# Edits to a minibinder against a DUF2947 domain-containing protein

The target was a DUF2947 domain-containing protein from Comamonadaceae.

Target sequence: MSLKDFPLAWRWTDEKYTPIPLDVLLRIEPLEFALSDALFEQSLAFNGTDGLNQSLFSIKCLETSDIDPIHATNWLLTCHDDKETRIFLSWGPRTAISTTWGIFAHYWDSFCYPASDDLTVWSESLDWVFAYQHRELMQFGKRQKLDSP

Starting binder sequence: SEARKLIRKFLKVMAENMDELEEKIEEVLEEEEEEGGEESEEELEEKLEEIIVEQFGKLIEEFPDDPDFDPHLAAAHLQGLERRAARLARAR

In silico complex, binder last:
Amino acid sequence: MSLKDFPLAWRWTDEKYTPIPLDVLLRIEPLEFALSDALFEQSLAFNGTDGLNQSLFSIKCLETSDIDPIHATNWLLTCHDDKETRIFLSWGPRTAISTTWGIFAHYWDSFCYPASDDLTVWSESLDWVFAYQHRELMQFGKRQKLDSP
Amino acid sequence: SEARKLIRKFLKVMAENMDELEEKIEEVLEEEEEEGGEESEEELEEKLEEIIVEQFGKLIEEFPDDPDFDPHLAAAHLQGLERRAARLARAR
């Protein structure tokens, strides 16, 4: 999908809001509506009644209200340090992108709007899932390890 | 960043008076649960979106004279509510 047709592109292209440099925008791939819908359906399996499903994930949290943006960037990279990991971002049924973890971690405040966004981020490995809750809570969930059931 | 602070200020103002909307959404979901979930996900999502658009429209009619009003951020909040409705409808 062309960036001009992506519903959230104005966030990154208008200097009034949260612009992203053009060379970085070229590494963000807006996804077609059919794939976006499928990714949204997949993301529902990660969520419980109040954020990430605690029965599926061991969850670390960060409150981002009034946080210095670099602190959240560093926390994200502590959660997962491979900046080149390919990821999906899903805001909703028609609103998904693909990019790298490093781009997300560096520009997280251009992807995560308070009050507005519930965002799910994951990779094909499915070993972990990240969620940004509109109440300004970041959650990083690693697949819960089950010892001898 | 300064832009994130402005965004937060505006979106928090929009959200302060959304309790009635949340109550209506819960009411619709409770009614669907009591009826045994006979409506499809698509029908429930459409019903929730209609409620959101109506209540959001009433709210923004009170903002046109606010010097901090930003139509893109208002639309972003509306779209966020619609995405939450889709999640609720499909997860039931």
């Amino acid at each position: 999908m062309s960036l001009k047709d992506f519903p959230l592109a104005w966030r990154w292209t208008d200097e009034k809001y949260t612009p992203i440099p053009l060379d970085v925008l070229l590494r963000i791939e807006p996804l077609e509506f059919a794939l976006s819908d499928a990714l949204f359906e997949q993301s529902l399996a990660f969520n419980g009644t109040d954020g990430l499903n605690q029965s599926l994930f061991s969850i670390k949290c960060l409150e981002t209200s009034d946080i210095d943006p670099i602190h959240a960037t560093n926390w994200l990279l502590t959660c997962h340090d491979d900046k080149e990991t390919r990821i999906f971002l899903s805001w909703g049924p028609r609103t998904a992108i693909s990019t790298t973890w490093g781009i997300f971690a560096h520009y997280w405040d251009s992807f995560c709007y308070p009050a507005s966004d519930d965002l799910t981020v994951w990779s094909e490995s499915l070993d972990w899932v990240f969620a940004y809750q509109h109440r300004e809570l970041m959650q990083f969930g690693k697949r819960q390890k089950l010892d001898s059931p | 960043s300064e832009a994130r602070k402005l965004i937060r200020k505006f979106l928090k103002v929009m959200a302060e008076n959304m309790d009635e909307l949340e109550e209506k959404i819960e009411e619709v979901l409770e009614e669907e649960e009591e009826e045994g979930g006979e409506e499809s996900e698509e029908e429930l999502e459409e019903k929730l979106e209609e409620i959101i658009v109506e209540q959001f429209g009433k709210l923004i009619e009170e903002f046109p004279d606010d010097p901090d009003f930003d139509p893109h951020l208002a639309a972003a909040h509306l779209q966020g509510l619609e995405r939450r409705a889709a999640r609720l409808a499909r997860a039931r």

All structures and binding effects described here were predicted by computation, not measured.

## 1. Binder position 91

With p.Ala91Leu, predicted binding was far stronger. Ala91, in binder helix 3, had made no lasting contact, whereas leucine reached target Leu44, Asn47 and Thr49. The larger hydrophobic side chain probably covered surface that alanine could not. This variant became the template.

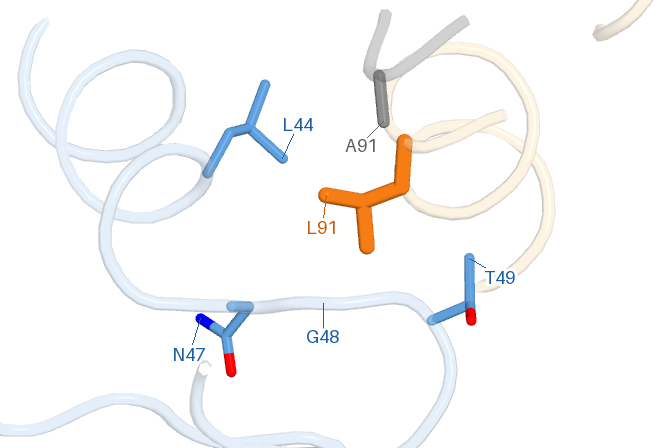
The p.Ala91Leu edit near target Leu44, Asn47 and Thr49, with the old side chain gray, the new one orange and target residues blue. The close-ups each come from a single predicted structure, whose polar contacts are dashed; the text follows the consensus of the predictions, so the two can differ.

## 2. Binder positions 11 and 91

Combining p.Leu11Val and p.Leu91Tyr gave a far poorer predicted binder. In helix 1, Val11 kept target Pro114 but exchanged Tyr113 for Ala115. Tyr91 lay against target Gly48 and Thr49, losing Leu44 and Asn47. The rigid ring may have fitted less well than leucine, though either edit could have been responsible.

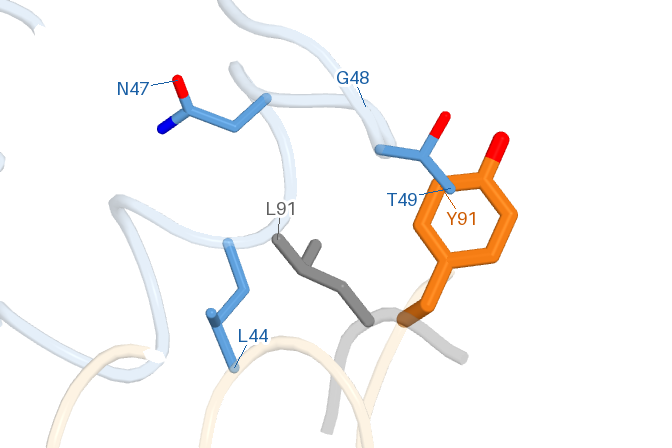
The p.Leu91Tyr edit near target Leu44, Asn47, Gly48 and Thr49.

## 3. Binder positions 3, 76 and 87

The variant with p.Ala3Gly, p.Ala76Glu and p.Arg87His was far inferior by the score. Gly3, in helix 1, only grazed target Tyr17. In helix 3, Glu76 formed a salt bridge with target Arg11 but sat near the like-charged Asp117. His87 touched target Leu44, giving up arginine's packing against Phe40, Asn47 and Asp118 and its hydrogen bond to Asn47. Repulsion and shorter reach were both plausible costs.

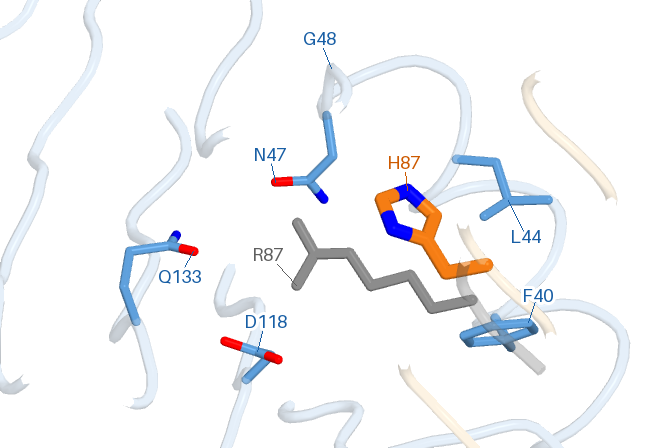
The p.Arg87His edit near target Phe40, Leu44, Asn47 and Asp118.

## 4. Binder positions 11 and 72

Together, p.Leu11Ala and p.His72Ile made the design more likely to bind, by the model. Ala11 lost target Tyr113 but retained Pro114, against which binder Ile7 now also rested. Ile72, in helix 3, contacted target Trp10 and Tyr17 as histidine had. A nonpolar side chain may have suited those rings better, but the contacts did not single out a cause. Both edits entered the template.

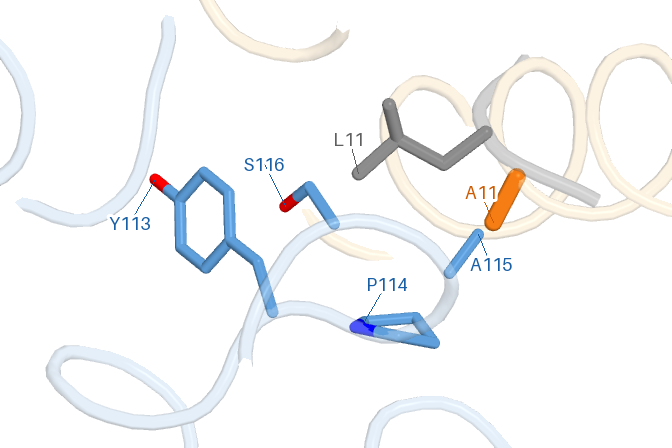
The p.Leu11Ala edit near target Tyr113, Pro114 and Ala115.

## 5. Binder positions 11 and 76

Predicted binding was far weaker after p.Ala11Val and p.Ala76Leu. Val11 only brushed target Pro114 and Ala115. Leu76 kept target Trp10 and added Tyr113 and Ser116, but binder Arg83 lost its salt bridge to target Asp117. Nonpolar bulk beside this polar patch may have displaced helix 3. Valine, which favors helices less than alanine, could also have contributed.

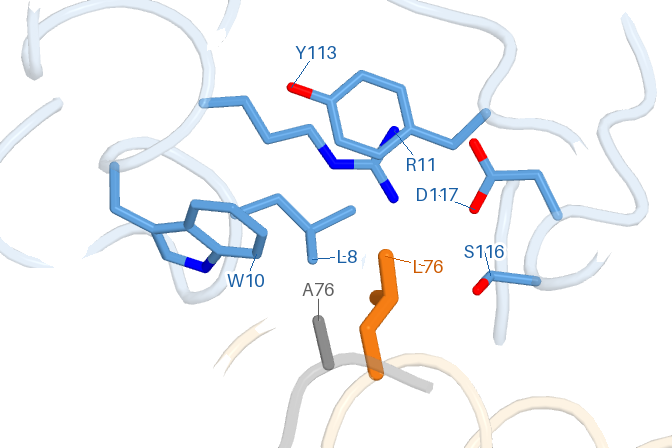
The p.Ala76Leu edit near target Trp10, Tyr113, Ser116 and Asp117.

## 6. Binder positions 83, 84 and 91

A variant carrying p.Arg83Met, p.Arg84Ile and p.Leu91Val was expected to be a far weaker binder. All three sites lay in helix 3. Met83 and Ile84 still packed against the target, but the salt bridges to its Asp117 and Asp118 and a hydrogen bond to its Ala115 backbone disappeared. Val91 kept target Leu44 while trading Asn47 for Gly48. Leaving two aspartates without these partners was a likely penalty.

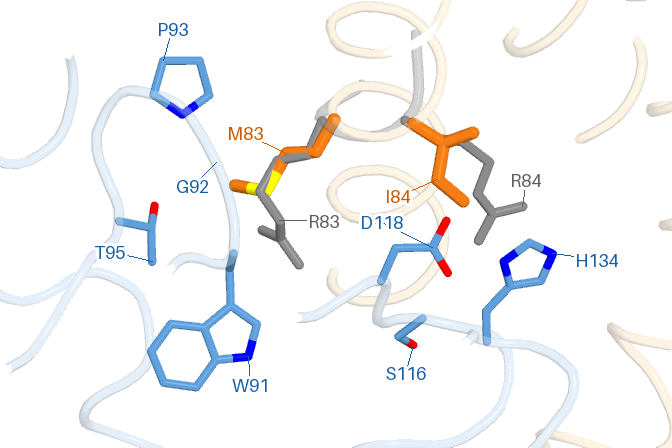
The p.Arg83Met and p.Arg84Ile edits near target Trp91, Gly92, Asp118 and His134.

## 7. Binder positions 70, 84 and 91

With p.Asp70Leu, p.Arg84Trp and p.Leu91Asn, the design was far less likely to bind, by the model. No reliable placement was obtained, so the new contacts were unknown. In the template, Asp70 in the binder loop had paired with target Lys16 and hydrogen-bonded to Tyr17, Arg84 had paired with target Asp118, and Leu91 had covered target Leu44. Each replacement removed the chemistry suited to those partners.

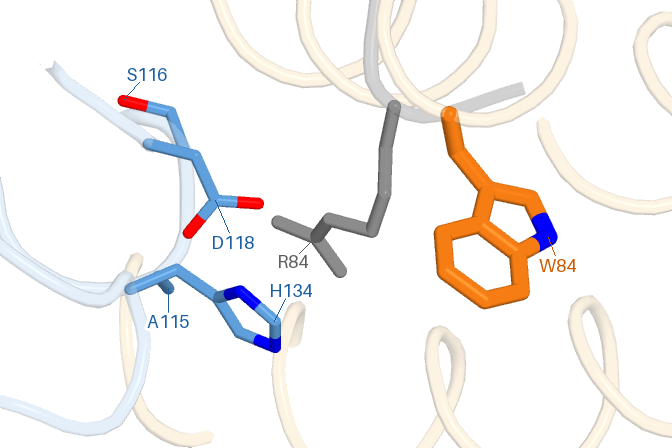
The p.Arg84Trp edit near target Ala115, Asp118 and His134.

## 8. Binder positions 6 and 87

The pair p.Leu6Ala and p.Arg87Lys was inferior by the score. Leu6, in helix 1, had only skimmed target Lys16 and Tyr17, and alanine made no persistent contact. Lys87 preserved the charge and the packing against target Phe40 and Asn47, but lost the hydrogen bond to Asn47. This suggested that arginine's guanidinium group offered more than charge, although the edit was not isolated.

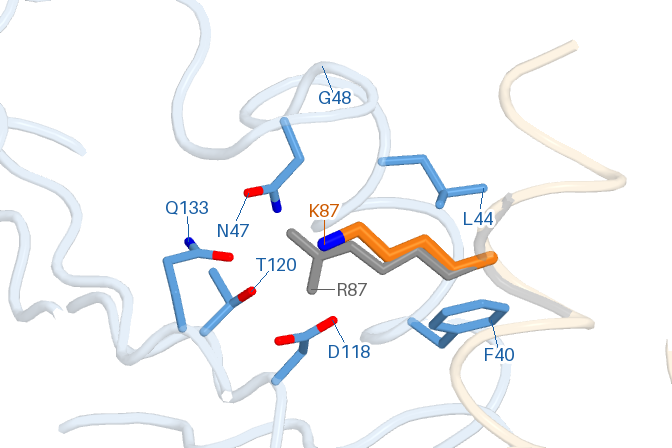
The p.Arg87Lys edit near target Phe40, Asn47 and Asp118.

## 9. Binder positions 73 and 86

Introducing p.Leu73Val and p.Ala86Ile into helix 3 produced a far poorer predicted binder. Val73 retained target Tyr17 but no longer reached Trp10. Ile86 added target Phe40 to its contact with Pro93, while binder Arg4 lost its salt bridge to target Asp109. Reduced coverage of the tryptophan may have mattered, as may placing two β-branched residues in a helix.

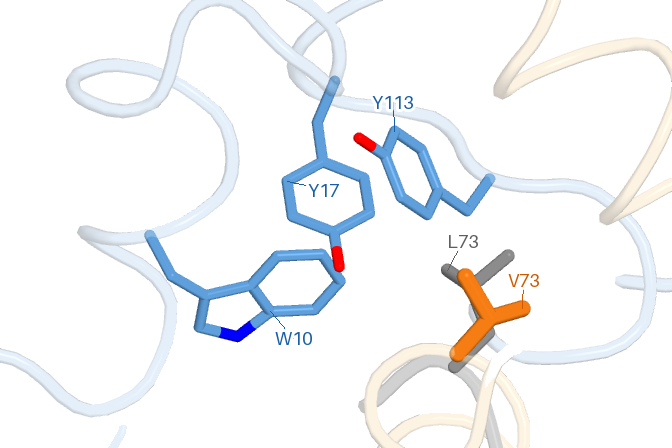
The p.Leu73Val edit near target Trp10, Tyr17 and Tyr113.

## 10. Binder positions 3, 6 and 76

The combination of p.Ala3Gly, p.Leu6Arg and p.Ala76Asn was expected to be a stronger binder. Gly3 again had only marginal contacts, while Arg6 donated a hydrogen bond to the target Lys16 backbone. Asn76 kept target Trp10 and hydrogen-bonded to Arg11 and Ser116. Its neutral amide could plausibly satisfy these polar groups without repelling target Asp117. Individual contributions were unresolved, and all three edits joined the template.

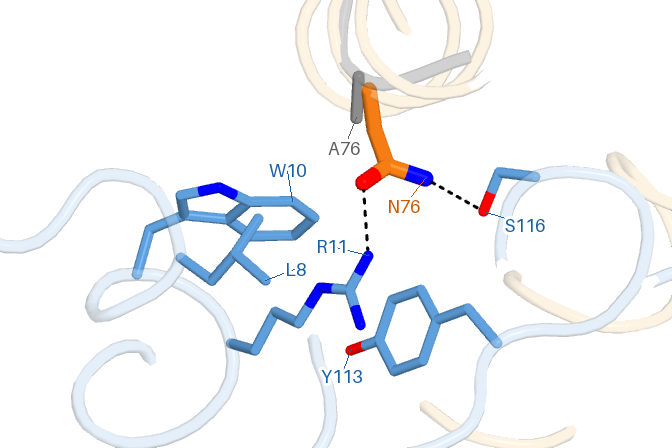
The p.Ala76Asn edit near target Trp10, Arg11 and Ser116.

## 11. Binder positions 73 and 83

For p.Leu73Ile with p.Arg83Asn, predicted binding was weaker. Like valine, Ile73 kept target Tyr17 and lost Trp10, suggesting that shape mattered as well as hydrophobicity. Asn83 hydrogen-bonded to the target Trp91 backbone and removed a positive charge near Arg11, but forfeited the salt bridge to Asp117.

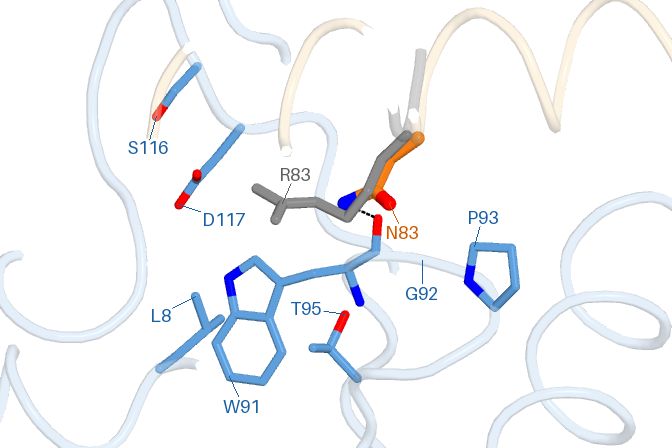
The p.Arg83Asn edit near target Trp91, Gly92 and Asp117.

## 12. Binder positions 7 and 15

The helix 1 edits p.Ile7Arg and p.Ala15Leu left predicted binding about the same. Arg7 kept target Tyr113 and Pro114, lost Tyr17 and hydrogen-bonded to the Asp109 backbone. Leu15 reached target Ala115, Arg135 and Glu136, where alanine had made no stable contact, but binder Arg8 lost its salt bridge to Glu136. Gains and losses may have cancelled, and the template was retained.

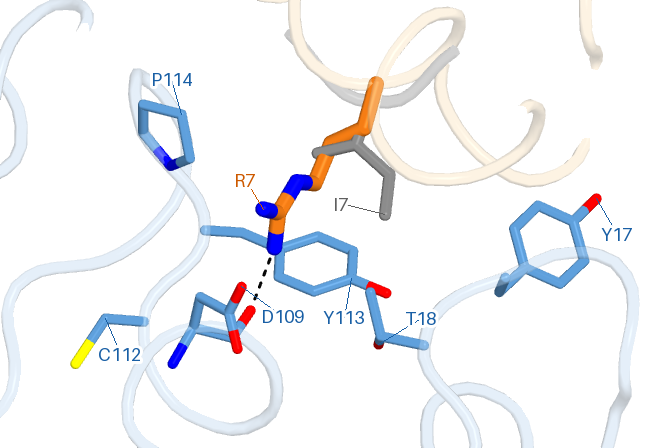
The p.Ile7Arg edit near target Tyr17, Asp109, Tyr113 and Pro114.

## 13. Binder positions 7 and 73

The variant bearing p.Ile7Trp and p.Leu73His was a poorer predicted binder. Trp7 exchanged target Tyr17 for Ser116 and hydrogen-bonded to the Pro114 backbone. His73 hydrogen-bonded to target Tyr17 but lost Trp10. Binder Arg4 also lost its salt bridge, and Arg6 its hydrogen bond. The new polar contacts apparently did not offset these losses.

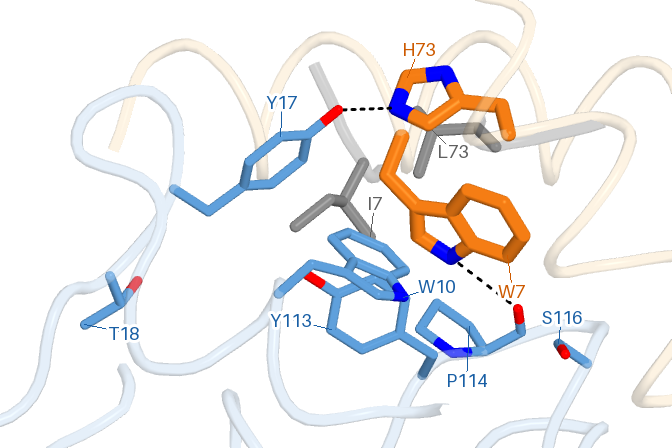
The p.Ile7Trp and p.Leu73His edits near target Trp10, Tyr17, Pro114 and Ser116.

## 14. Binder position 73

On its own, p.Leu73Ser made predicted binding far weaker. Serine hydrogen-bonded to target Arg11 but gave up packing against both Trp10 and Tyr17. Binder Asp70 also stopped packing against Tyr17. Together with the other replacements at this position, all of which lost Trp10, the result suggested that leucine anchored the binder on these two rings.

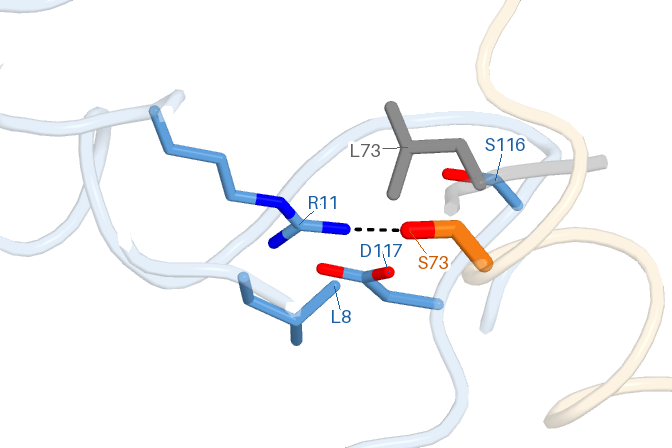
The p.Leu73Ser edit near target Arg11, Ser116 and Asp117, with the old binder superimposed on the new pose.

## 15. Binder positions 7, 8 and 76

Applying p.Ile7Met, p.Arg8Lys and p.Asn76Glu left the design far inferior by the score. Met7 kept target Tyr113 but lost Tyr17 and Pro114. Lys8, in helix 1, maintained the salt bridge to target Glu136 and added one to Asp66. Glu76 again paired with target Arg11 while approaching Asp117. That repulsion and the reduced packing at position 7 were possible causes.

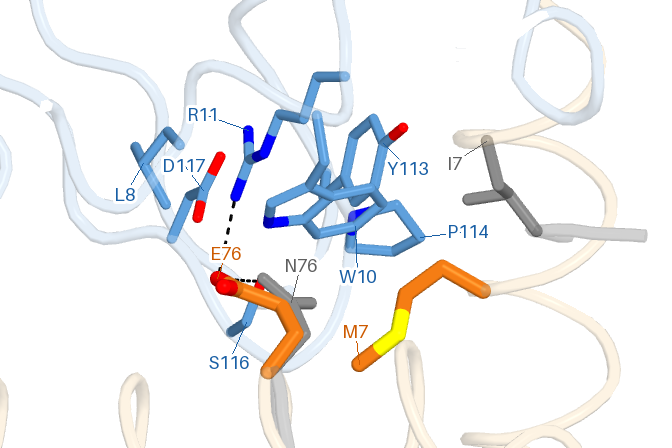
The p.Asn76Glu and p.Ile7Met edits near target Arg11, Tyr113, Pro114 and Asp117.

## Final design and target preferences

Variant 10 was the best overall, carrying p.Ala3Gly, p.Leu6Arg, p.Leu11Ala, p.His72Ile, p.Ala76Asn and p.Ala91Leu. It was a far better predicted binder than the starting design, with a confidently modelled interface.

Final binder sequence: SEGRKRIRKFAKVMAENMDELEEKIEEVLEEEEEEGGEESEEELEEKLEEIIVEQFGKLIEEFPDDPDFDPILAANHLQGLERRAARLARLR

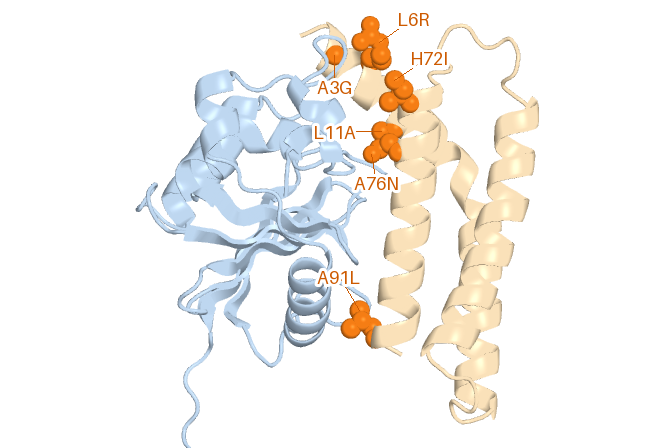
The final complex, with the target pale blue, the binder pale orange and side chains differing from the start as orange spheres.

The predictions favored leucine at two binder positions: 73, against target Trp10 and Tyr17, and 91, against target Leu44 and Thr49. Only these positions were edited singly, so other preferences were less certain. Binder Ile72 and Ile7 extended the hydrophobic coverage of the target's aromatic rings, and a small Ala11 sufficed beside target Pro114.

Among polar contacts, the predictions favored a neutral Asn76 beside target Arg11 and Ser116, with binder Arg6 reaching the target Lys16 backbone and binder Asp70 bonding to target Tyr17. Binder arginines 4, 8, 83, 84 and 90 paired with target Asp109, Glu136, Asp117, Asp118 and Glu41, respectively. Binder Arg87 lay against target Phe40 and hydrogen-bonded to the Asp118 backbone.

The predictions argued against replacing binder Leu73, Leu91 or arginines 83, 84 and 87, and against valine at 11 or glutamate or leucine at 76. Added contacts often brought no predicted benefit when established packing or salt bridges were lost.